The target is a LytTR family transcriptional regulator from Neolewinella, possibly a single domain of it, with the sequence: MAFQSGQLTITSDPRSPDPRRDRIYVHYKKRMTRIMTSEIRYVEANRAYCHLVTTDGREFTLSLSLGALERQLPQGNIIRIHRSYLANVLHIDGIGDKALRTGKKTLPLSRNCREELFRRIRVIGKG

The starting antibody Fv, with each chain numbered sequentially, is: VH: EVQLVESGGGLVQPGGSLRLSCAASGYTFSLHAINWVRQAPGKGLEWVGWINLRWKVDTYAADFKRRFTFSLDTSKSTAYLQMNSLRAEDTAVYYCAKAFDDNPDVENNEEVWGQGTLVTVSS VL: DIQMTQSPSSLSASVGDRVTITCSASQDVDDKVNWYQQKPGKAPKVLIYFADELESGVPSRFSGSGSGTDFTLTISSLQPEDFATYYCQQFDSHPETFGQGTKVEIK

Predicted structure:
Amino acid sequence: MAFQSGQLTITSDPRSPDPRRDRIYVHYKKRMTRIMTSEIRYVEANRAYCHLVTTDGREFTLSLSLGALERQLPQGNIIRIHRSYLANVLHIDGIGDKALRTGKKTLPLSRNCREELFRRIRVIGKG
Amino acid sequence: EVQLVESGGGLVQPGGSLRLSCAASGYTFSLHAINWVRQAPGKGLEWVGWINLRWKVDTYAADFKRRFTFSLDTSKSTAYLQMNSLRAEDTAVYYCAKAFDDNPDVENNEEVWGQGTLVTVSS
Amino acid sequence: DIQMTQSPSSLSASVGDRVTITCSASQDVDDKVNWYQQKPGKAPKVLIYFADELESGVPSRFSGSGSGTDFTLTISSLQPEDFATYYCQQFDSHPETFGQGTKVEIK
């Protein structure tokens, strides 16, 4: 007998938008502004400020530390690559020994961040 | 050689105003932030605020936000601190510093302080 | 505001002594702590940034350690030119804040 009615119970649909996972809201220019996580290219820290750059070239300067931002970001594709940088794995175009490329930008890649990065990507020919 | 030189300090009466200058040389002025820090006689260091020229943002410590204003003349590689409504407790040596940048690829990434300029607020 | 509490406020030591200065942050600041040396009548000079990275030209007898809330500056063998006041500073959150300072004096 097919088992269909009990197996038709709807669980979380991974294709459904989840506004707590696919977007963030930042305080910018006296209002809260939405940024889709897929649009984030990288984040650069300078002291207590972060500079968030999107794939379409928008820039957001946020008054919080990189660590504070990292803790508030949804789990996903935006990872620490250096003590002063986060990068979106979706937009990394090349990976070198001590740096990576995202679009036209080259970012430093620290040794201790390489393992987490390589867990997130598929490398052909490495077995 | 990276250098910062503060000037414009002096004696001023309570309620008065004074503008400090921070003349920078030896590096690309627009690529680095300037910290302003003060030190009252015999006391520790107190952060006044910070202006990041690359990102075009500034932040003041709360006590200074309404009375102090940062400005720049990039053609002269000079930062200014305008101080208004001065009080006796504003008496201090005022320093400007080229802040280090978290990005290791930025040219001249070391932190460098000026010698300071004394502001005395007294009746 | 993040408070940086230095200990001790002063100490006396002899040339050759190992000196340890601590700094506690009122909340987690990651590794975003610098250490400064200041001699009388002079501007502060950065010794260490990011808790443990020695500034160029600073003698290797200076070292820093820590992350989170607890940070240490160590001078492994005190020299005559090291008698000064030392400050920690956090730059993780605005306003950036300094410790109260530690004066190191000749015994």

All structures and binding effects described here are computed predictions rather than measurements.

In the first trial, heavy-chain Trp50Arg, in CDR-H2, gives a predicted loss of affinity. Tryptophan rests against target Tyr49, whereas arginine hydrogen-bonds to Asn46 and lies beside Arg47. The new bond probably cannot repay the lost aromatic contact and the crowding of two positive charges.

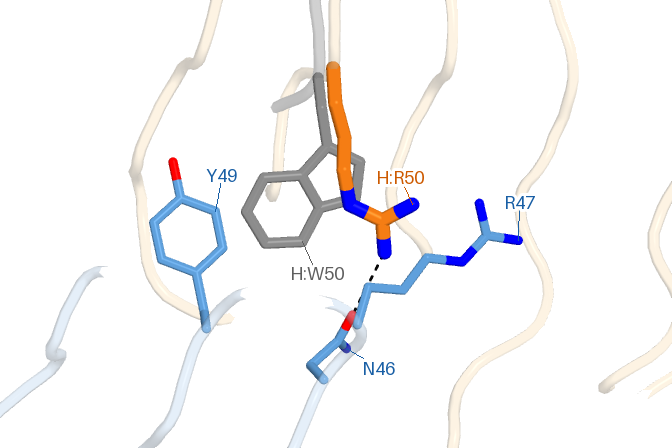
Heavy-chain Trp50Arg near target Asn46, Arg47 and Tyr49, with the old side chain gray, the new one orange and target residues blue. Dashes in these pictures mark polar contacts in a single prediction; the text counts only contacts that most of the models share.

Consider next heavy-chain Phe100Tyr with light-chain Asp92Lys. Together they leave predicted binding about the same. The CDR-H3 ring loses its packing against target Arg47, while in CDR-L3 a hydrogen bond to Ser65 gives way to simple contact, with the lysine near Arg71. These apparent costs do not show in the outcome.

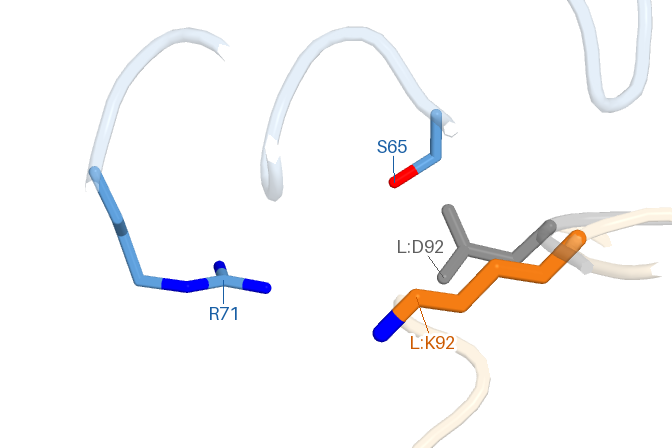
Light-chain Asp92Lys with target Ser65 and Arg71.

If light-chain Ser93Arg is introduced, the target is expected to find the antibody a largely unchanged partner. Both side chains only graze target Ala48, so the added charge has little to engage.

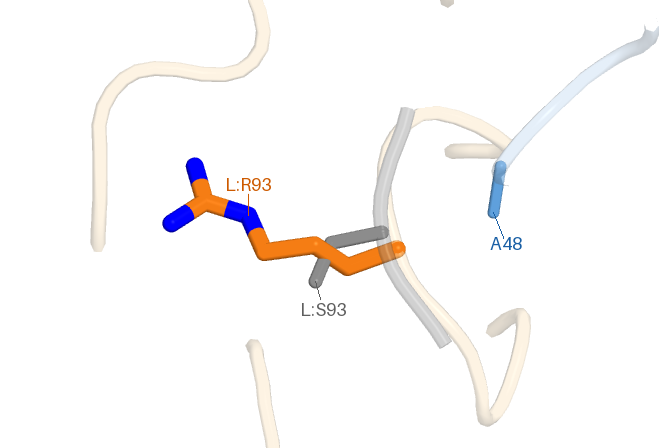
Light-chain Ser93Arg with target Ala48.

The variant heavy-chain Trp55Thr/light-chain Lys32Tyr shows a large predicted loss of affinity, and no reliable complex emerges. Trp55 in CDR-H2 had covered target Glu44, Ala45, Asn46, Tyr49, Cys50, His51 and Thr61, while Lys32 in CDR-L1 had hydrogen-bonded to the Arg47 backbone. Threonine seems too small for that surface, although either substitution could contribute.

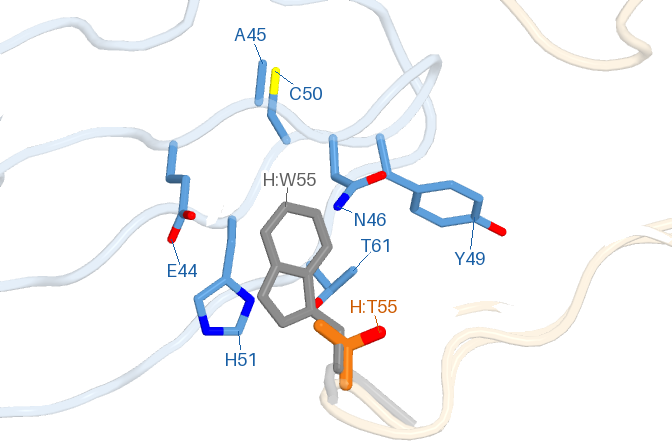
Heavy-chain Trp55Thr, laid onto the earlier pose, with target Glu44, Asn46, Tyr49, His51 and Thr61.

Light-chain Ser93Leu comes next and makes little difference to predicted binding. Leucine also merely brushes target Ala48, suggesting a peripheral position. The salt bridge from light-chain Asp30 to target Arg71 disappears without evident cost.

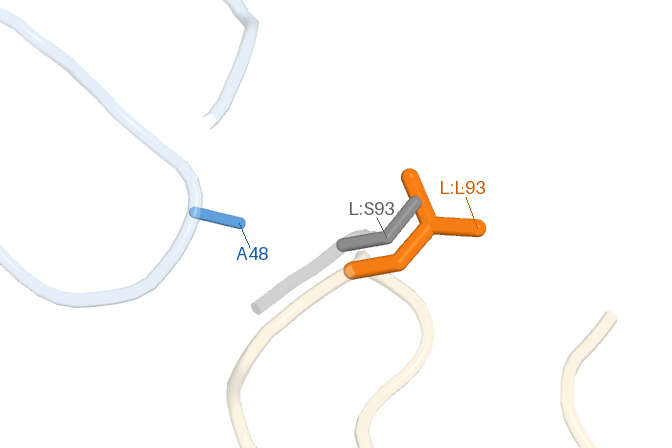
Light-chain Ser93Leu with target Ala48.

With heavy-chain Ala99Ser and light-chain Asp30Ala/Glu96Arg, the antibody is predicted to be a much looser partner, and cannot be placed confidently. Previously, Ala99 touched target Arg47, Asp30 paired with Arg71, and Glu96 in CDR-L3 paired with Arg47. Charge reversal beside Arg47 is a plausible cause, though this trial does not isolate it.

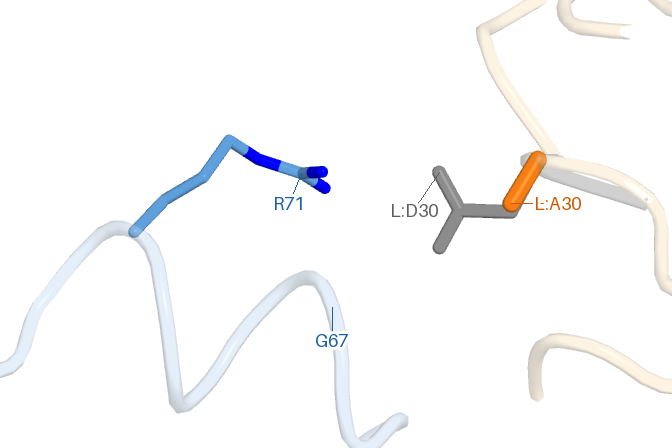
Light-chain Asp30Ala, laid onto the earlier pose, with target Gly67 and Arg71.

Light-chain Glu96Gln alone leaves predicted affinity about level. The neutral amide gives up the salt bridge to target Arg47, but heavy-chain Asp102 forms one instead, and heavy-chain Glu111 keeps its own. These neighbouring acids may make the charge at position 96 dispensable.

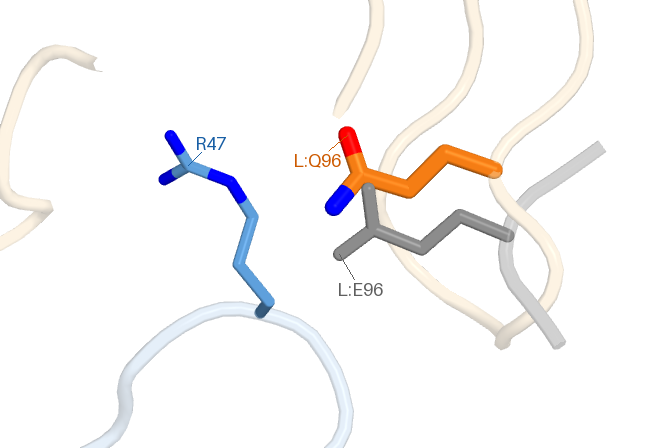
Light-chain Glu96Gln with target Arg47.

Turning to CDR-H3, heavy-chain Asp102Ser is predicted to help binding. Aspartate lay against target Ala45 and Asn46, with hydrogen bonds to the Arg47 backbone and to Ser84. Serine keeps both bonds, packs against Asn46 and Arg47, and adds a bond from its own backbone to Asn46. A small neutral residue may settle more easily here, particularly as heavy-chain Asp101 already lies near the acidic target Glu44. This becomes the best design so far.

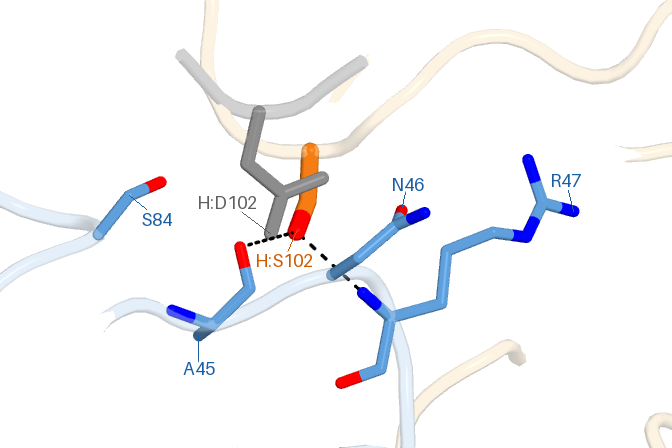
Heavy-chain Asp102Ser with target Ala45, Asn46, Arg47 and Ser84.

If heavy-chain Arg54Tyr and light-chain Phe50Ser are added, the target is expected to bind far more loosely. Arg54 in CDR-H2 formed a salt bridge with target Glu44, whereas tyrosine finds no lasting contact. In CDR-L2, serine scarcely reaches Arg83, against which phenylalanine had packed. Two interactions vanish together, so their shares of the loss are unknown.

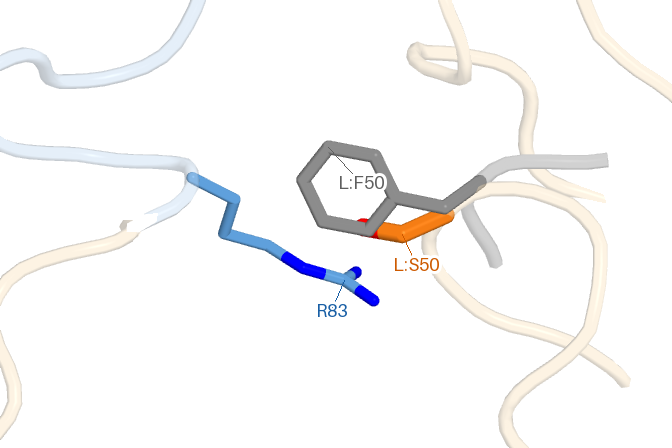
Light-chain Phe50Ser with target Arg83.

The heavy-chain variant Trp50Tyr/Phe100Gln brings a predicted gain in affinity. Like the tryptophan in the Ser102 design, tyrosine packs against target Arg47 and Tyr49, but it also hydrogen-bonds to Asn46. It thus offers the bond that arginine made while remaining aromatic and uncharged. Glutamine gives up the packing and backbone bond that Phe100 made with Arg47. Neither substitution can be credited alone, and both join Ser102 in the best design so far.

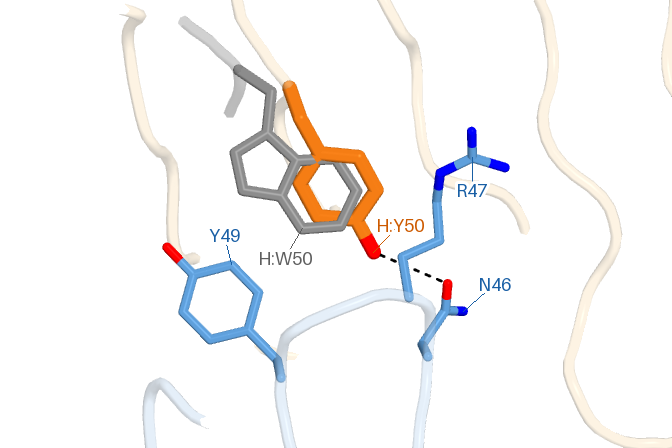
Heavy-chain Trp50Tyr with target Asn46, Arg47 and Tyr49.

Consider now heavy-chain Trp55Arg/Ser102Asp, which is predicted to hurt binding greatly. Arginine forms salt bridges with target Glu44 and Glu59, but retains only His51 from tryptophan's broad packing. Ser102, by now against Glu44 and Tyr85, reverts to an aspartate with its original contacts, and the pose shifts. The new ion pairs apparently cannot offset losing the ring and undoing an earlier gain.

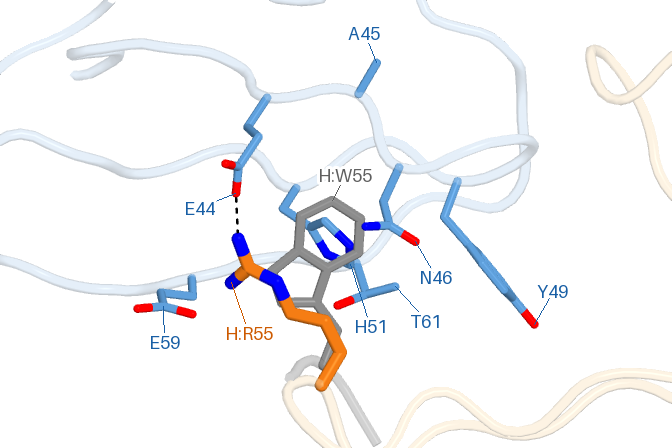
Heavy-chain Trp55Arg with target Glu44, Tyr49, His51 and Glu59.

With light-chain Phe50Leu/Gln89Trp, the antibody is modelled as a far looser partner. Leucine still packs against target Arg83, and position 89 in CDR-L3 hardly meets Arg47 before or after, so the contacts do not explain the result. Arg83 may prefer an aromatic face, or the bulky tryptophan may disturb the antibody's own packing.

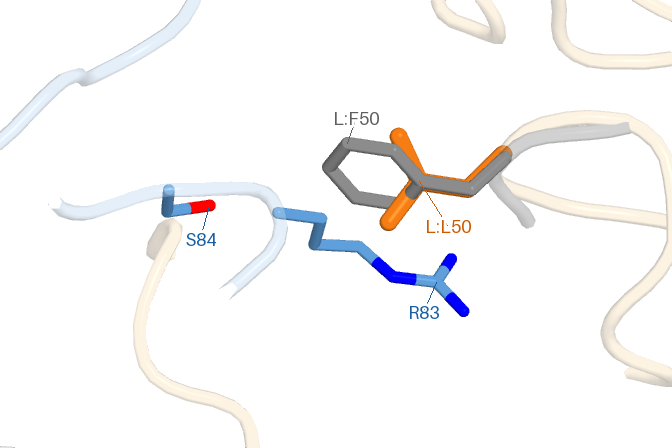
Light-chain Phe50Leu with target Arg83 and Ser84.

Heavy-chain Trp55Asn produces a predicted loss of affinity. Asparagine hydrogen-bonds to target Asn46 and touches His51, but no longer covers Glu44, Ala45, Tyr49 or Thr61. This single substitution isolates the position, and suggests that the ring's broad coverage of the target's strands is worth more than one polar bond.

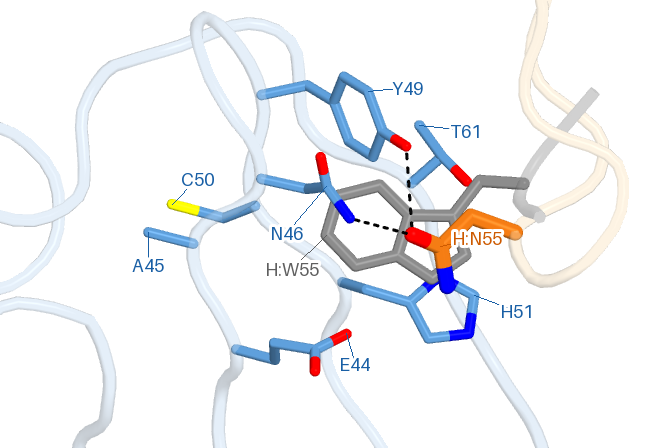
Heavy-chain Trp55Asn with target Glu44, Asn46, Tyr49, His51 and Thr61.

Next, light-chain Glu53Asp/Asp92Asn/His94Asn is predicted to help binding. The shorter acid in CDR-L2 preserves the salt bridge with target Arg83. Asn92 hydrogen-bonds to Ser65, which aspartate had come to touch only lightly, while Asn94 relinquishes histidine's packing on Ala48 and Tyr49. Heavy-chain Gln100 and Ser102 also gain hydrogen bonds to target Asn46, so the benefit may be partly indirect. All three substitutions pass, as a group, into the best design so far.

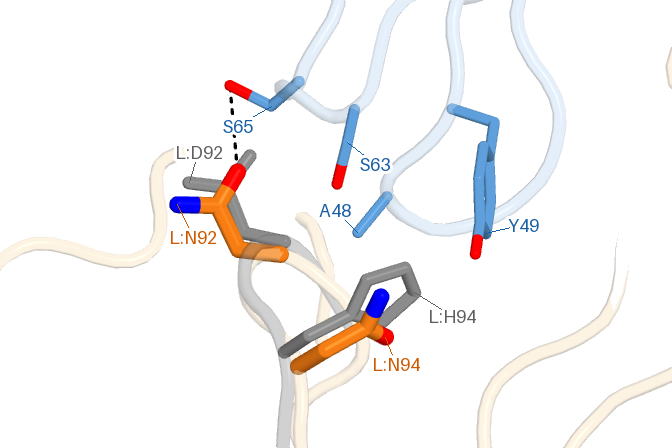
Light-chain His94Asn and Asp92Asn with target Ala48, Tyr49, Ser63 and Ser65.

If light-chain Glu96Lys is introduced, the antibody is expected to be a much looser partner, with no dependable pose. A positive charge replaces the glutamate that paired with target Arg47. Since glutamine was tolerated and the variant containing arginine also fared badly, repulsion is a likelier cause than the missing salt bridge.

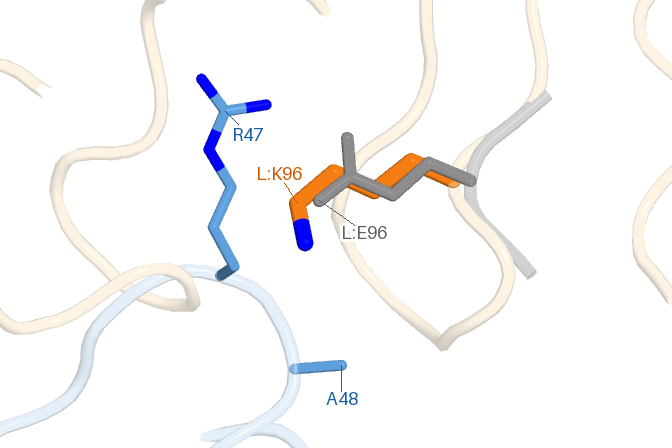
Light-chain Glu96Lys, laid onto the earlier pose, with target Arg47 and Ala48.

Heavy-chain Asp58Leu, in CDR-H2, leaves predicted affinity essentially unchanged and is not carried forward. The backbone hydrogen bond from this position to target Tyr49 disappears, and leucine makes no stable contact. Light-chain Asn94 gains a bond to the same tyrosine, which may compensate.

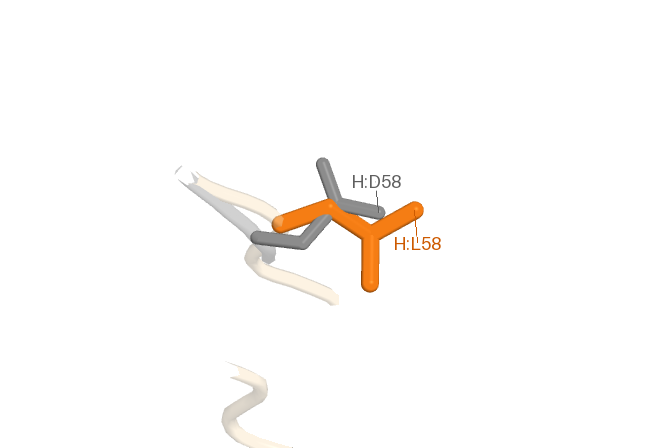
Close-up of heavy-chain Asp58Leu, with no target residue near enough to be drawn.

The best design overall combines heavy-chain Trp50Tyr/Phe100Gln/Asp102Ser with light-chain Glu53Asp/Asp92Asn/His94Asn. It is predicted to bind far better than the starting antibody, through a confidently modelled interface, and its sequence is: VH: EVQLVESGGGLVQPGGSLRLSCAASGYTFSLHAINWVRQAPGKGLEWVGYINLRWKVDTYAADFKRRFTFSLDTSKSTAYLQMNSLRAEDTAVYYCAKAQDSNPDVENNEEVWGQGTLVTVSS VL: DIQMTQSPSSLSASVGDRVTITCSASQDVDDKVNWYQQKPGKAPKVLIYFADDLESGVPSRFSGSGSGTDFTLTISSLQPEDFATYYCQQFNSNPETFGQGTKVEIK

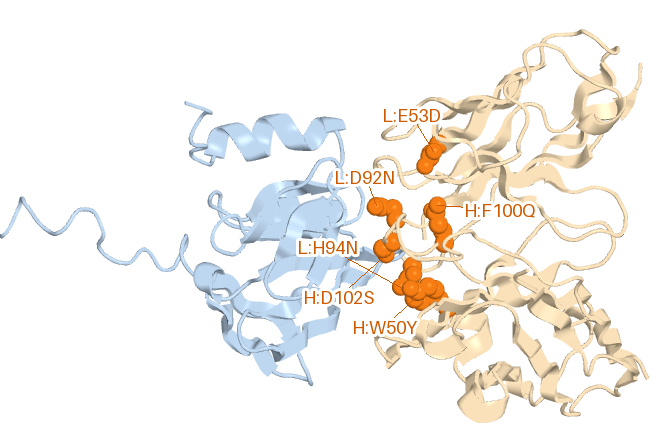
The final complex, with the target pale blue, the antibody pale orange and side chains that differ from the start as orange spheres.

For this target, the predictions favor a large aromatic residue, heavy-chain Trp55, across the strands bearing Glu44, Tyr49, His51 and Thr61. Around target Asn46 they favor neutral hydrogen-bonding residues, with a small serine at heavy-chain 102 and a tyrosine at heavy-chain 50 that also packs on Arg47 and Tyr49. Target Arg47 is met by acids, heavy-chain Glu111 and light-chain Glu96, although the latter can be neutral. Heavy-chain Arg54 against target Glu44, light-chain Phe50 and an acid at light-chain 53 against Arg83, and light-chain Asn92 against Ser65 appear worth keeping, though none was varied alone. Light-chain 93 and heavy-chain 58 tolerate the changes tried. The predictions chiefly warn against placing positive charge beside target Arg47 and against trading the broad packing of heavy-chain Trp55 for a few polar contacts.